Student: The target is a YhbY family RNA-binding protein from Thermoplasmata: MNKKTIKNIKGRAQPLEPSIHIGKEGITENIVAEVSKQLKKHKIVKVRLLQNMEMDRREAGVRLAEAADAIMIEVRGRTVVLAKK

The starting binder is an antibody Fv: VH: EVQLVQSGAEVKKPGESLKISCKGSGYTSAFDRISWVRQMPGKGLEWMGFIRVQKSRANYAPSFQGQVTISADKSISTAYLQWSSLKASDTAMYYCARQEIKKAYEILDSWGQGTLVTVSS VL: DIQMTQSPSSLSASVGDRVTITCRASQSIGNDLAWYQQKPGKAPKLLIYAASKLQSGVPSRFSGSGSGTDFTLTISSLQPEDFATYYCQQHRIRLFTFGQGTKVEIK

This is the structural model for those sequences.
């Protein structure tokens, strides 16, 4: 994915409210399924990593993207933006 | 809960084709990440690859790339392992296993009963 | 490709013995390691994931430790039902790789 497309997706993601929240149970199959569903419908998904999630934010983003077969666009604070491949 | 039921044992000759199946009994999005694992007689477990059933996308271990075809029919929650031309060295037990994600860790927590494939002249 | 090497390949032990099996990865896998038990004619059963986390329904005599490249499965007091082959498995590098197995036999 080229830099121009990434920048466009970041711009489109900026006003989005996080639609998926990950808490103390971490990344589960149900979370991955919901991420995949949102990506199929909207092409972009914003995910909130709650304070009680016990994994490094960047590692969580990478693992979530791999599990959902998605592209990690950015990790910013405690939010992760993923895009459909 | 997903239970995996595999097709029955096969006795084949070298050069014949074969397609074996792995059917899930829970018809939810949970039947998605299905791995195939080979175990040759008296040998260990070898991961062959997996398929994303809901996306019909297969990924192969390097040593199995081009040697087998992994496919699925999501409408019947079934994954397949397929050979175009069997060899005697394909004689093995073949397991399917569901990949689950548990706290971000990918595990093989549900296994089929196995399909014994015997290839002999 | 990452390789997983188990040691020993086999061992003989008595009921009540403490059994230790090791697994070495050819490069660091963090804690992305699982242990499986397999009995003859049966599918493998998951025992331990994330190097040290016990799967639901698995007896507490099983424990796992290690990180990076060196991992250990311990059975604190071997029971008759524990005579089986044990496999480690990594899943850090997009591929799943099993160790060659360790057979635990009756002495």
């Amino acid at each position: 994915m080229n830099k121009k497309t990434i920048k466009n997706i970041k711009g489109r993601a900026q006003p989005l409210e996080p639609s998926i929240h990950i808490g103390k149970e971490g990344i589960t199959e149900n979370i991955v399924a919901e991420v995949s569903k949102q990506l199929k419908k909207h092409k972009i998904v914003k995910v909130r990593l709650l304070q009680n999630m016990e994994m490094d934010r960047r590692e969580a983003g990478v693992r979530l993207a791999e599990a959902a077969d998605a592209i990690m666009i950015e990790v910013r604070g405690r939010t992760v933006v993923l895009a459909k491949k | 809960e997903v239970q995996l039921v595999q097709s029955g044992a096969e006795v084949k000759k070298p050069g014949e084709s074969l397609k074996i199946s792995c059917k899930g009994s829970g018809y939810t999005s949970a039947f998605d990440r299905i791995s195939w694992v080979r175990q040759m007689p008296g040998k260990g477990l070898e991961w062959m690859g997996f398929i994303r059933v809901q996306k019909s996308r297969a990924n192969y271990a390097p040593s199995f790339q081009g040697q087998v075809t992994i496919s699925a029919d999501k409408s019947i929650s079934t994954a397949y392992l397929q050979w175009s031309s069997l060899k005697a060295s394909d004689t093995a037990m073949y397991y399917c296993a569901r990949q689950e994600i548990k706290k971000a860790y990918e595990i093989l927590d549900s296994w089929g009963q196995g399909t014994l494939v015997t290839v002999s002249s | 490709d990452i390789q997983m090497t188990q040691s020993p390949s086999s061992l003989s032990a008595s009921v009540g013995d403490r059994v230790t099996i090791t697994c070495r990865a050819s490069q660091s896998i963090g804690n992305d390691l699982a242990w499986y038990q397999q009995k003859p004619g049966k599918a493998p059963k998951l025992l331990i994931y994330a190097a040290s986390k016990l799967q639901s329904g698995v007896p507490s005599r099983f424990s796992g430790s290690g990180s990076g490249t060196d991992f250990t499965l311990t059975i604190s007091s071997l029971q008759p039902e524990d005579f089986a082959t044990y496999y480690c498995q990594q899943h850090r590098i997009r591929l799943f790789t099993f160790g060659q197995g360790t057979k635990v036999e009756i002495k």

How does it sit on the target?

Tutor: The predictions don't settle on a placement, so its contacts can't be named. All the structures and binding effects we discuss are computed, not measured. HC and LC mark the binder's heavy and light chains, each numbered sequentially rather than by an antibody scheme. Every swap is made on the running best and compared with it.

Student: Round one is HC Y105H, in CDR-H3. What happens?

Tutor: The tyrosine has no known partners, and replacing it is predicted to weaken binding. Histidine offers a smaller, more polar ring, but the placement stays uncertain, so the cause is unclear.

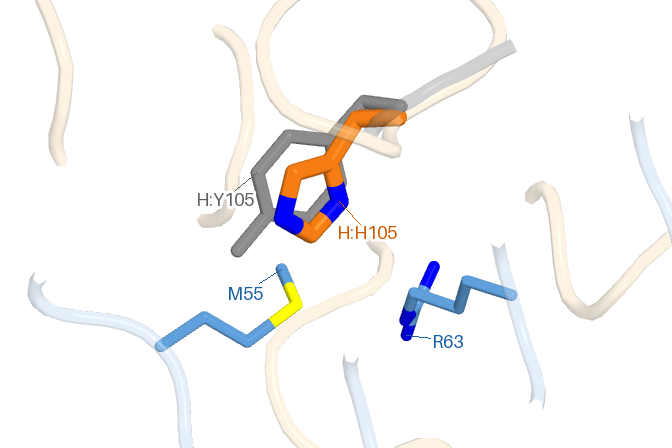
HC Y105H with target M55 and R63, showing the old side chain in gray, the new one in orange and target residues in blue. Here and below, any dashes link polar atoms that lie close in one sampled model; the text goes by what most predictions agree on, which may be fewer bonds.

Student: What about HC R57S, in CDR-H2?

Tutor: We can't say what the arginine touches here. Predicted binding is about unchanged, and the serine version is no easier to place. The starting design remains the running best.

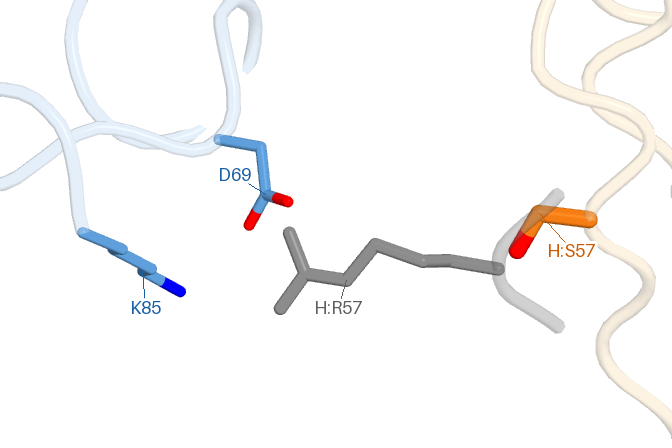
HC R57S with target D69 and K85.

Student: Back in CDR-H3, what does HC A104M do?

Tutor: The alanine's surroundings are unresolved too. Methionine ranks lower and is dropped. Its longer side chain might be hard to accommodate, though there is no dependable structure to check that against.

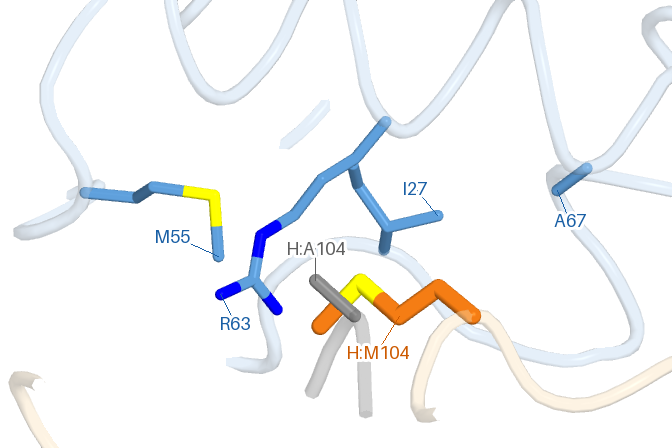
HC A104M with target I27, M55, R63 and A67.

Student: And HC K103R, next door?

Tutor: The lysine's contacts are unknown, and the swap is expected to leave affinity about the same. The pose stays unsettled. Both residues are long and positive, which may make them interchangeable here. Lysine stays.

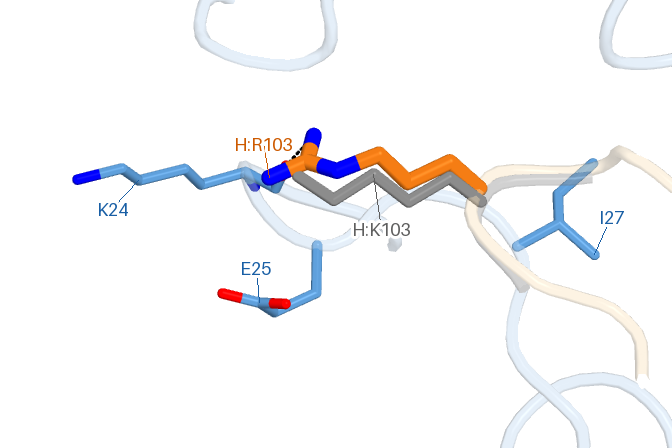
HC K103R with target K24, E25 and I27.

Student: Round five is HC E106G.

Tutor: No partner can be assigned to the glutamate. The swap is predicted to destabilize the complex. Glycine removes a charge and could loosen the loop, but without a reliable pose that is conjecture.

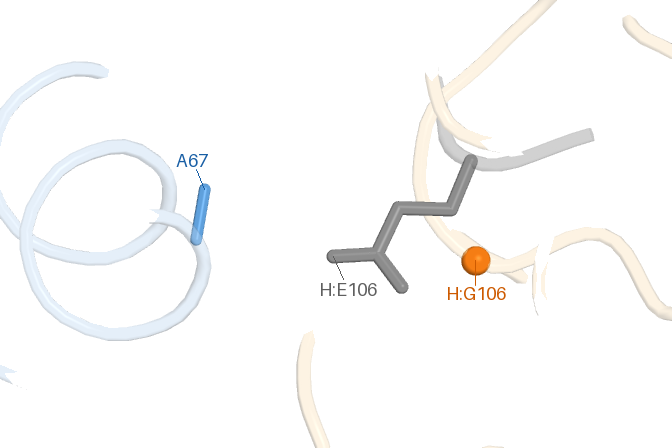
HC E106G with target A67.

Student: How does HC I101K fare?

Tutor: Where this CDR-H3 isoleucine rests is uncertain, and with lysine, predicted binding is reduced. A hydrophobic side chain becomes a charged one, although no trustworthy contacts show whether that is the cause.

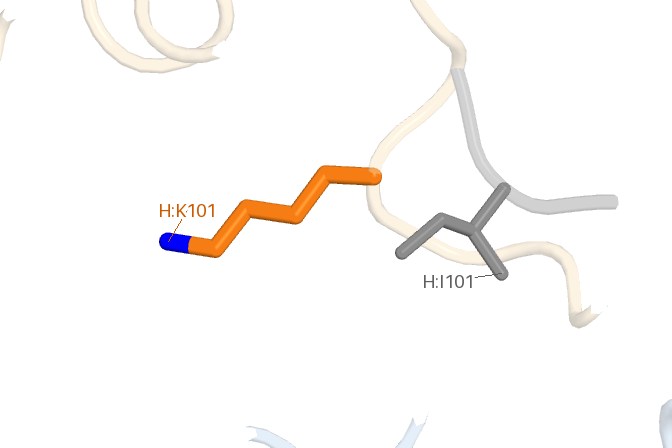
HC I101K, with the old binder laid onto the new pose and no target residue near enough to draw.

Student: What about HC Y105E?

Tutor: This replaces the same unplaced tyrosine as before, and it is expected to reduce affinity. The pose remains unclear. Since histidine and glutamate both rank below tyrosine, the position may prefer a large, less polar ring.

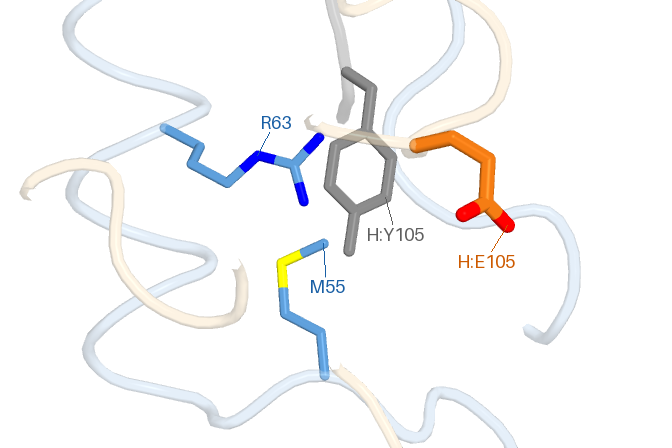
HC Y105E with target M55 and R63.

Student: Round eight is HC I101L.

Tutor: Still on the starting design, the isoleucine's contacts are undefined. Leucine ranks lower, again with no clear placement. The two are isomers, so side-chain shape may matter here.

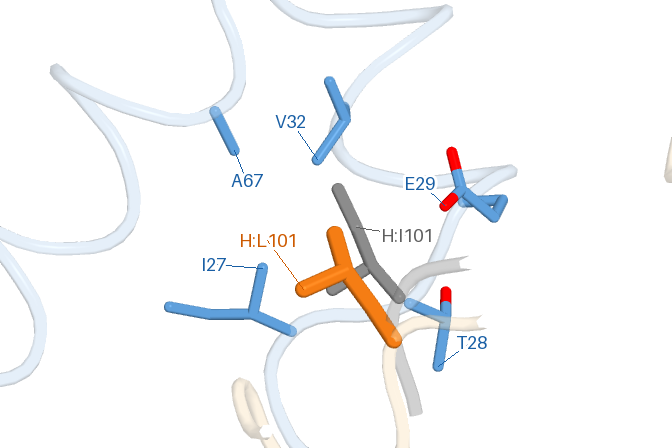
HC I101L with target I27, T28, E29, V32 and A67.

Student: What happens with LC G30K, in CDR-L1?

Tutor: The glycine has no identifiable partner. The swap is predicted to strengthen binding, and this design becomes the running best. The binder can now be placed, yet the lysine makes no consistent contact with the target, so its contacts don't explain the gain. Added positive charge might suit this acidic face of the target.

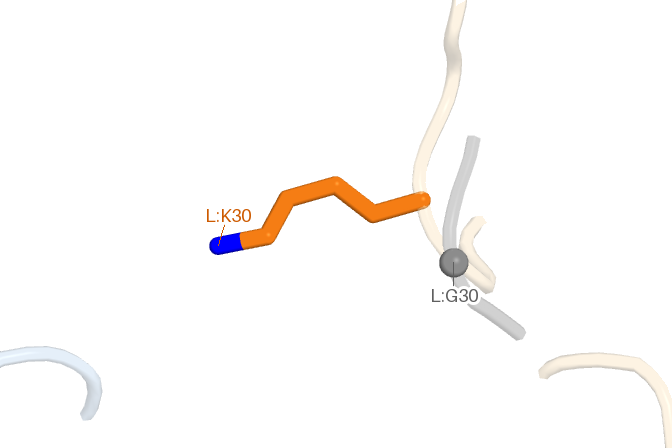
LC G30K, with no target residue close enough to be drawn.

Student: With LC K30 carried forward, what does LC I93K do?

Tutor: This CDR-L3 isoleucine has no persistent hold on the target, and the swap ranks about level. Lysine finds no regular partner either, which may be why it makes little difference. Isoleucine is kept.

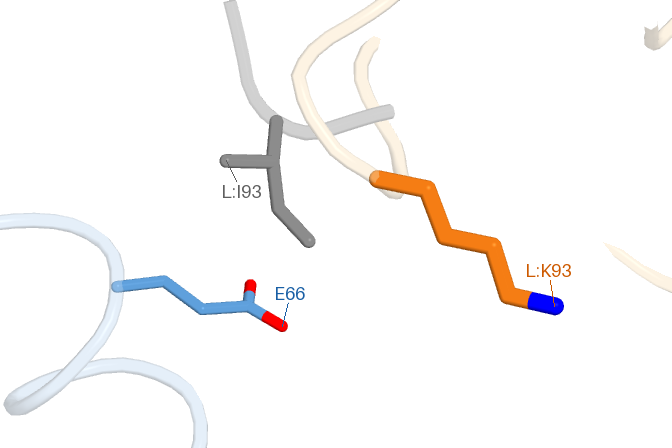
LC I93K with target E66.

Student: Round eleven is HC A104S. What is the alanine touching now?

Tutor: It lies against target I27, M55 and R63, and its backbone hydrogen-bonds to R63 and to the backbone of I27. With serine, predicted binding is greatly improved, so HC S104 joins LC K30 in the running best.

Serine keeps those backbone bonds and still nestles against I27 and M55, though no longer against R63. Its hydroxyl adds a hydrogen bond to the I27 backbone. Elsewhere, HC R52 gains hydrogen bonds to the backbone of target E66 and A67 and settles against D69, while HC I101 loses touch with target V32. A small hydrogen-bonding side chain probably anchors the loop in a tight space, which would also fit methionine's lower rank.

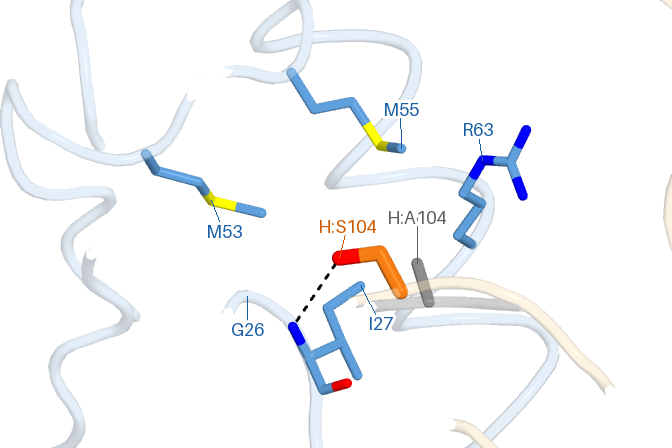
HC A104S with target G26, I27, M53, M55 and R63.

Student: What about HC R33I, in CDR-H1?

Tutor: The arginine forms a salt bridge with target E29. Putting isoleucine there is predicted to destabilize the complex, so arginine stays. Isoleucine makes no lasting contact, and hydrogen bonds also disappear between HC K55 and the target D69 backbone, and between the backbones of HC K103 and target I27. The charge pair may help seat the neighboring loops.

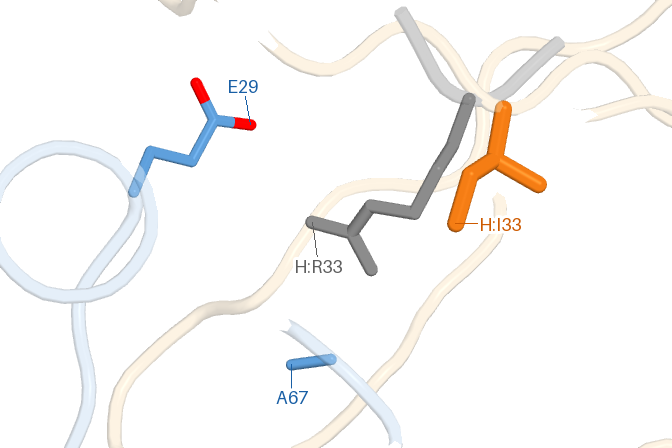
HC R33I with target E29 and A67.

Student: How does LC D32Y turn out?

Tutor: This CDR-L1 aspartate makes a salt bridge with target R63, while lying near the similarly negative target E59. The swap is expected to reduce affinity sharply and is not kept.

Tyrosine hydrogen-bonds to E59 and leans on both E59 and R63, but cannot supply the salt bridge. Meanwhile, HC Y105 comes away from target R63, LC R92 loses its salt bridge to target E59, and HC K103 loses its backbone bond to target I27. The missing charge and added bulk likely disturb the network around R63 more than the new contacts repay.

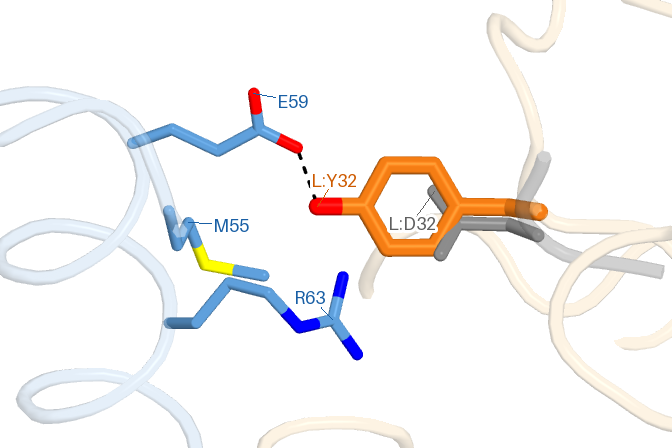
LC D32Y with target M55, E59 and R63.

Student: And LC R92H, in CDR-L3?

Tutor: The arginine pairs with target E59 but also sits close to positive target R63. Predicted binding is essentially unchanged, and the running best stands. Histidine has no stable target contact, and HC K55 loses its packing and hydrogen bond with target D69. Giving up an attraction and a repulsion together may roughly balance out.

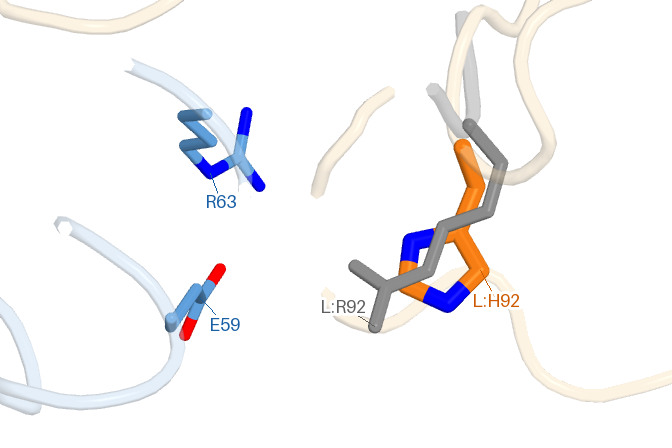
LC R92H with target E59 and R63.

Student: Round fifteen tries HC I101L on the current running best. What happens in this setting?

Tutor: The isoleucine rests against target I27, T28 and E29, with its backbone hydrogen-bonded to E29. Leucine is again predicted to weaken binding. It keeps those contacts and also reaches target V32, but HC K103 loses its backbone bond to target I27, and HC E106 ends up near the like charge of target E29. The different branching may nudge CDR-H3 out of position. Together with the lysine result, that suggests isoleucine's particular shape suits this spot.

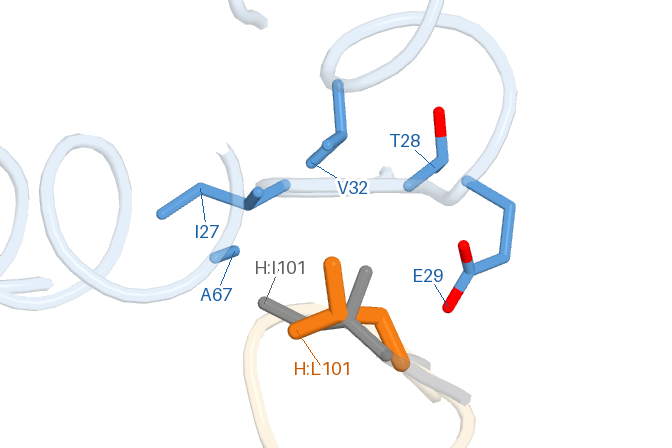
HC I101L with target I27, T28, E29, V32 and A67.

Student: Which design comes out best overall?

Tutor: The one from round eleven, carrying LC G30K and HC A104S. It ranks far higher than the start and has a confidently predicted interface. Its sequence is: VH: EVQLVQSGAEVKKPGESLKISCKGSGYTSAFDRISWVRQMPGKGLEWMGFIRVQKSRANYAPSFQGQVTISADKSISTAYLQWSSLKASDTAMYYCARQEIKKSYEILDSWGQGTLVTVSS VL: DIQMTQSPSSLSASVGDRVTITCRASQSIKNDLAWYQQKPGKAPKLLIYAASKLQSGVPSRFSGSGSGTDFTLTISSLQPEDFATYYCQQHRIRLFTFGQGTKVEIK

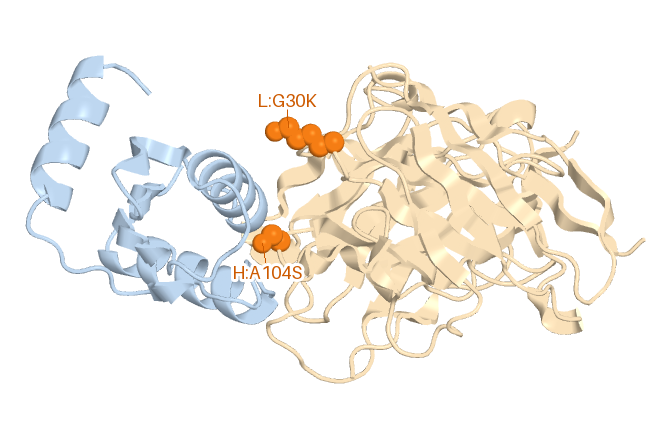
The whole final complex, with the target in pale blue, the binder in pale orange and the side chains that differ from the start as orange spheres.

Student: So what does this target want from a binder?

Tutor: The predictions favor a CDR-H3 fitted closely to the target loop around I27, held by backbone hydrogen bonds from HC K103 and S104. They prefer small, hydrogen-bonding serine at HC 104, isoleucine at HC 101, and tyrosine at HC 105, whose ring lies against target M55 and R63.

Around that center, they favor complementary charges. HC R33 pairs with target E29, and LC D32 with target R63. In the final model, HC R52, K55 and R57 form salt bridges with target D69, LC R94 with target E66, and LC K30 and R92 with target E59. These may not all matter equally: replacing LC R92 makes little predicted difference, as does replacing HC R57 in the unplaced starting design, and HC R52, HC K55 and LC R94 are untested.

The predictions argue against methionine's bulk at HC 104, leucine or lysine at HC 101, histidine or glutamate at HC 105, and glycine at HC 106. They also disfavor trading the charge of HC R33 for isoleucine and, most strongly, that of LC D32 for tyrosine, even though the ring makes contacts of its own.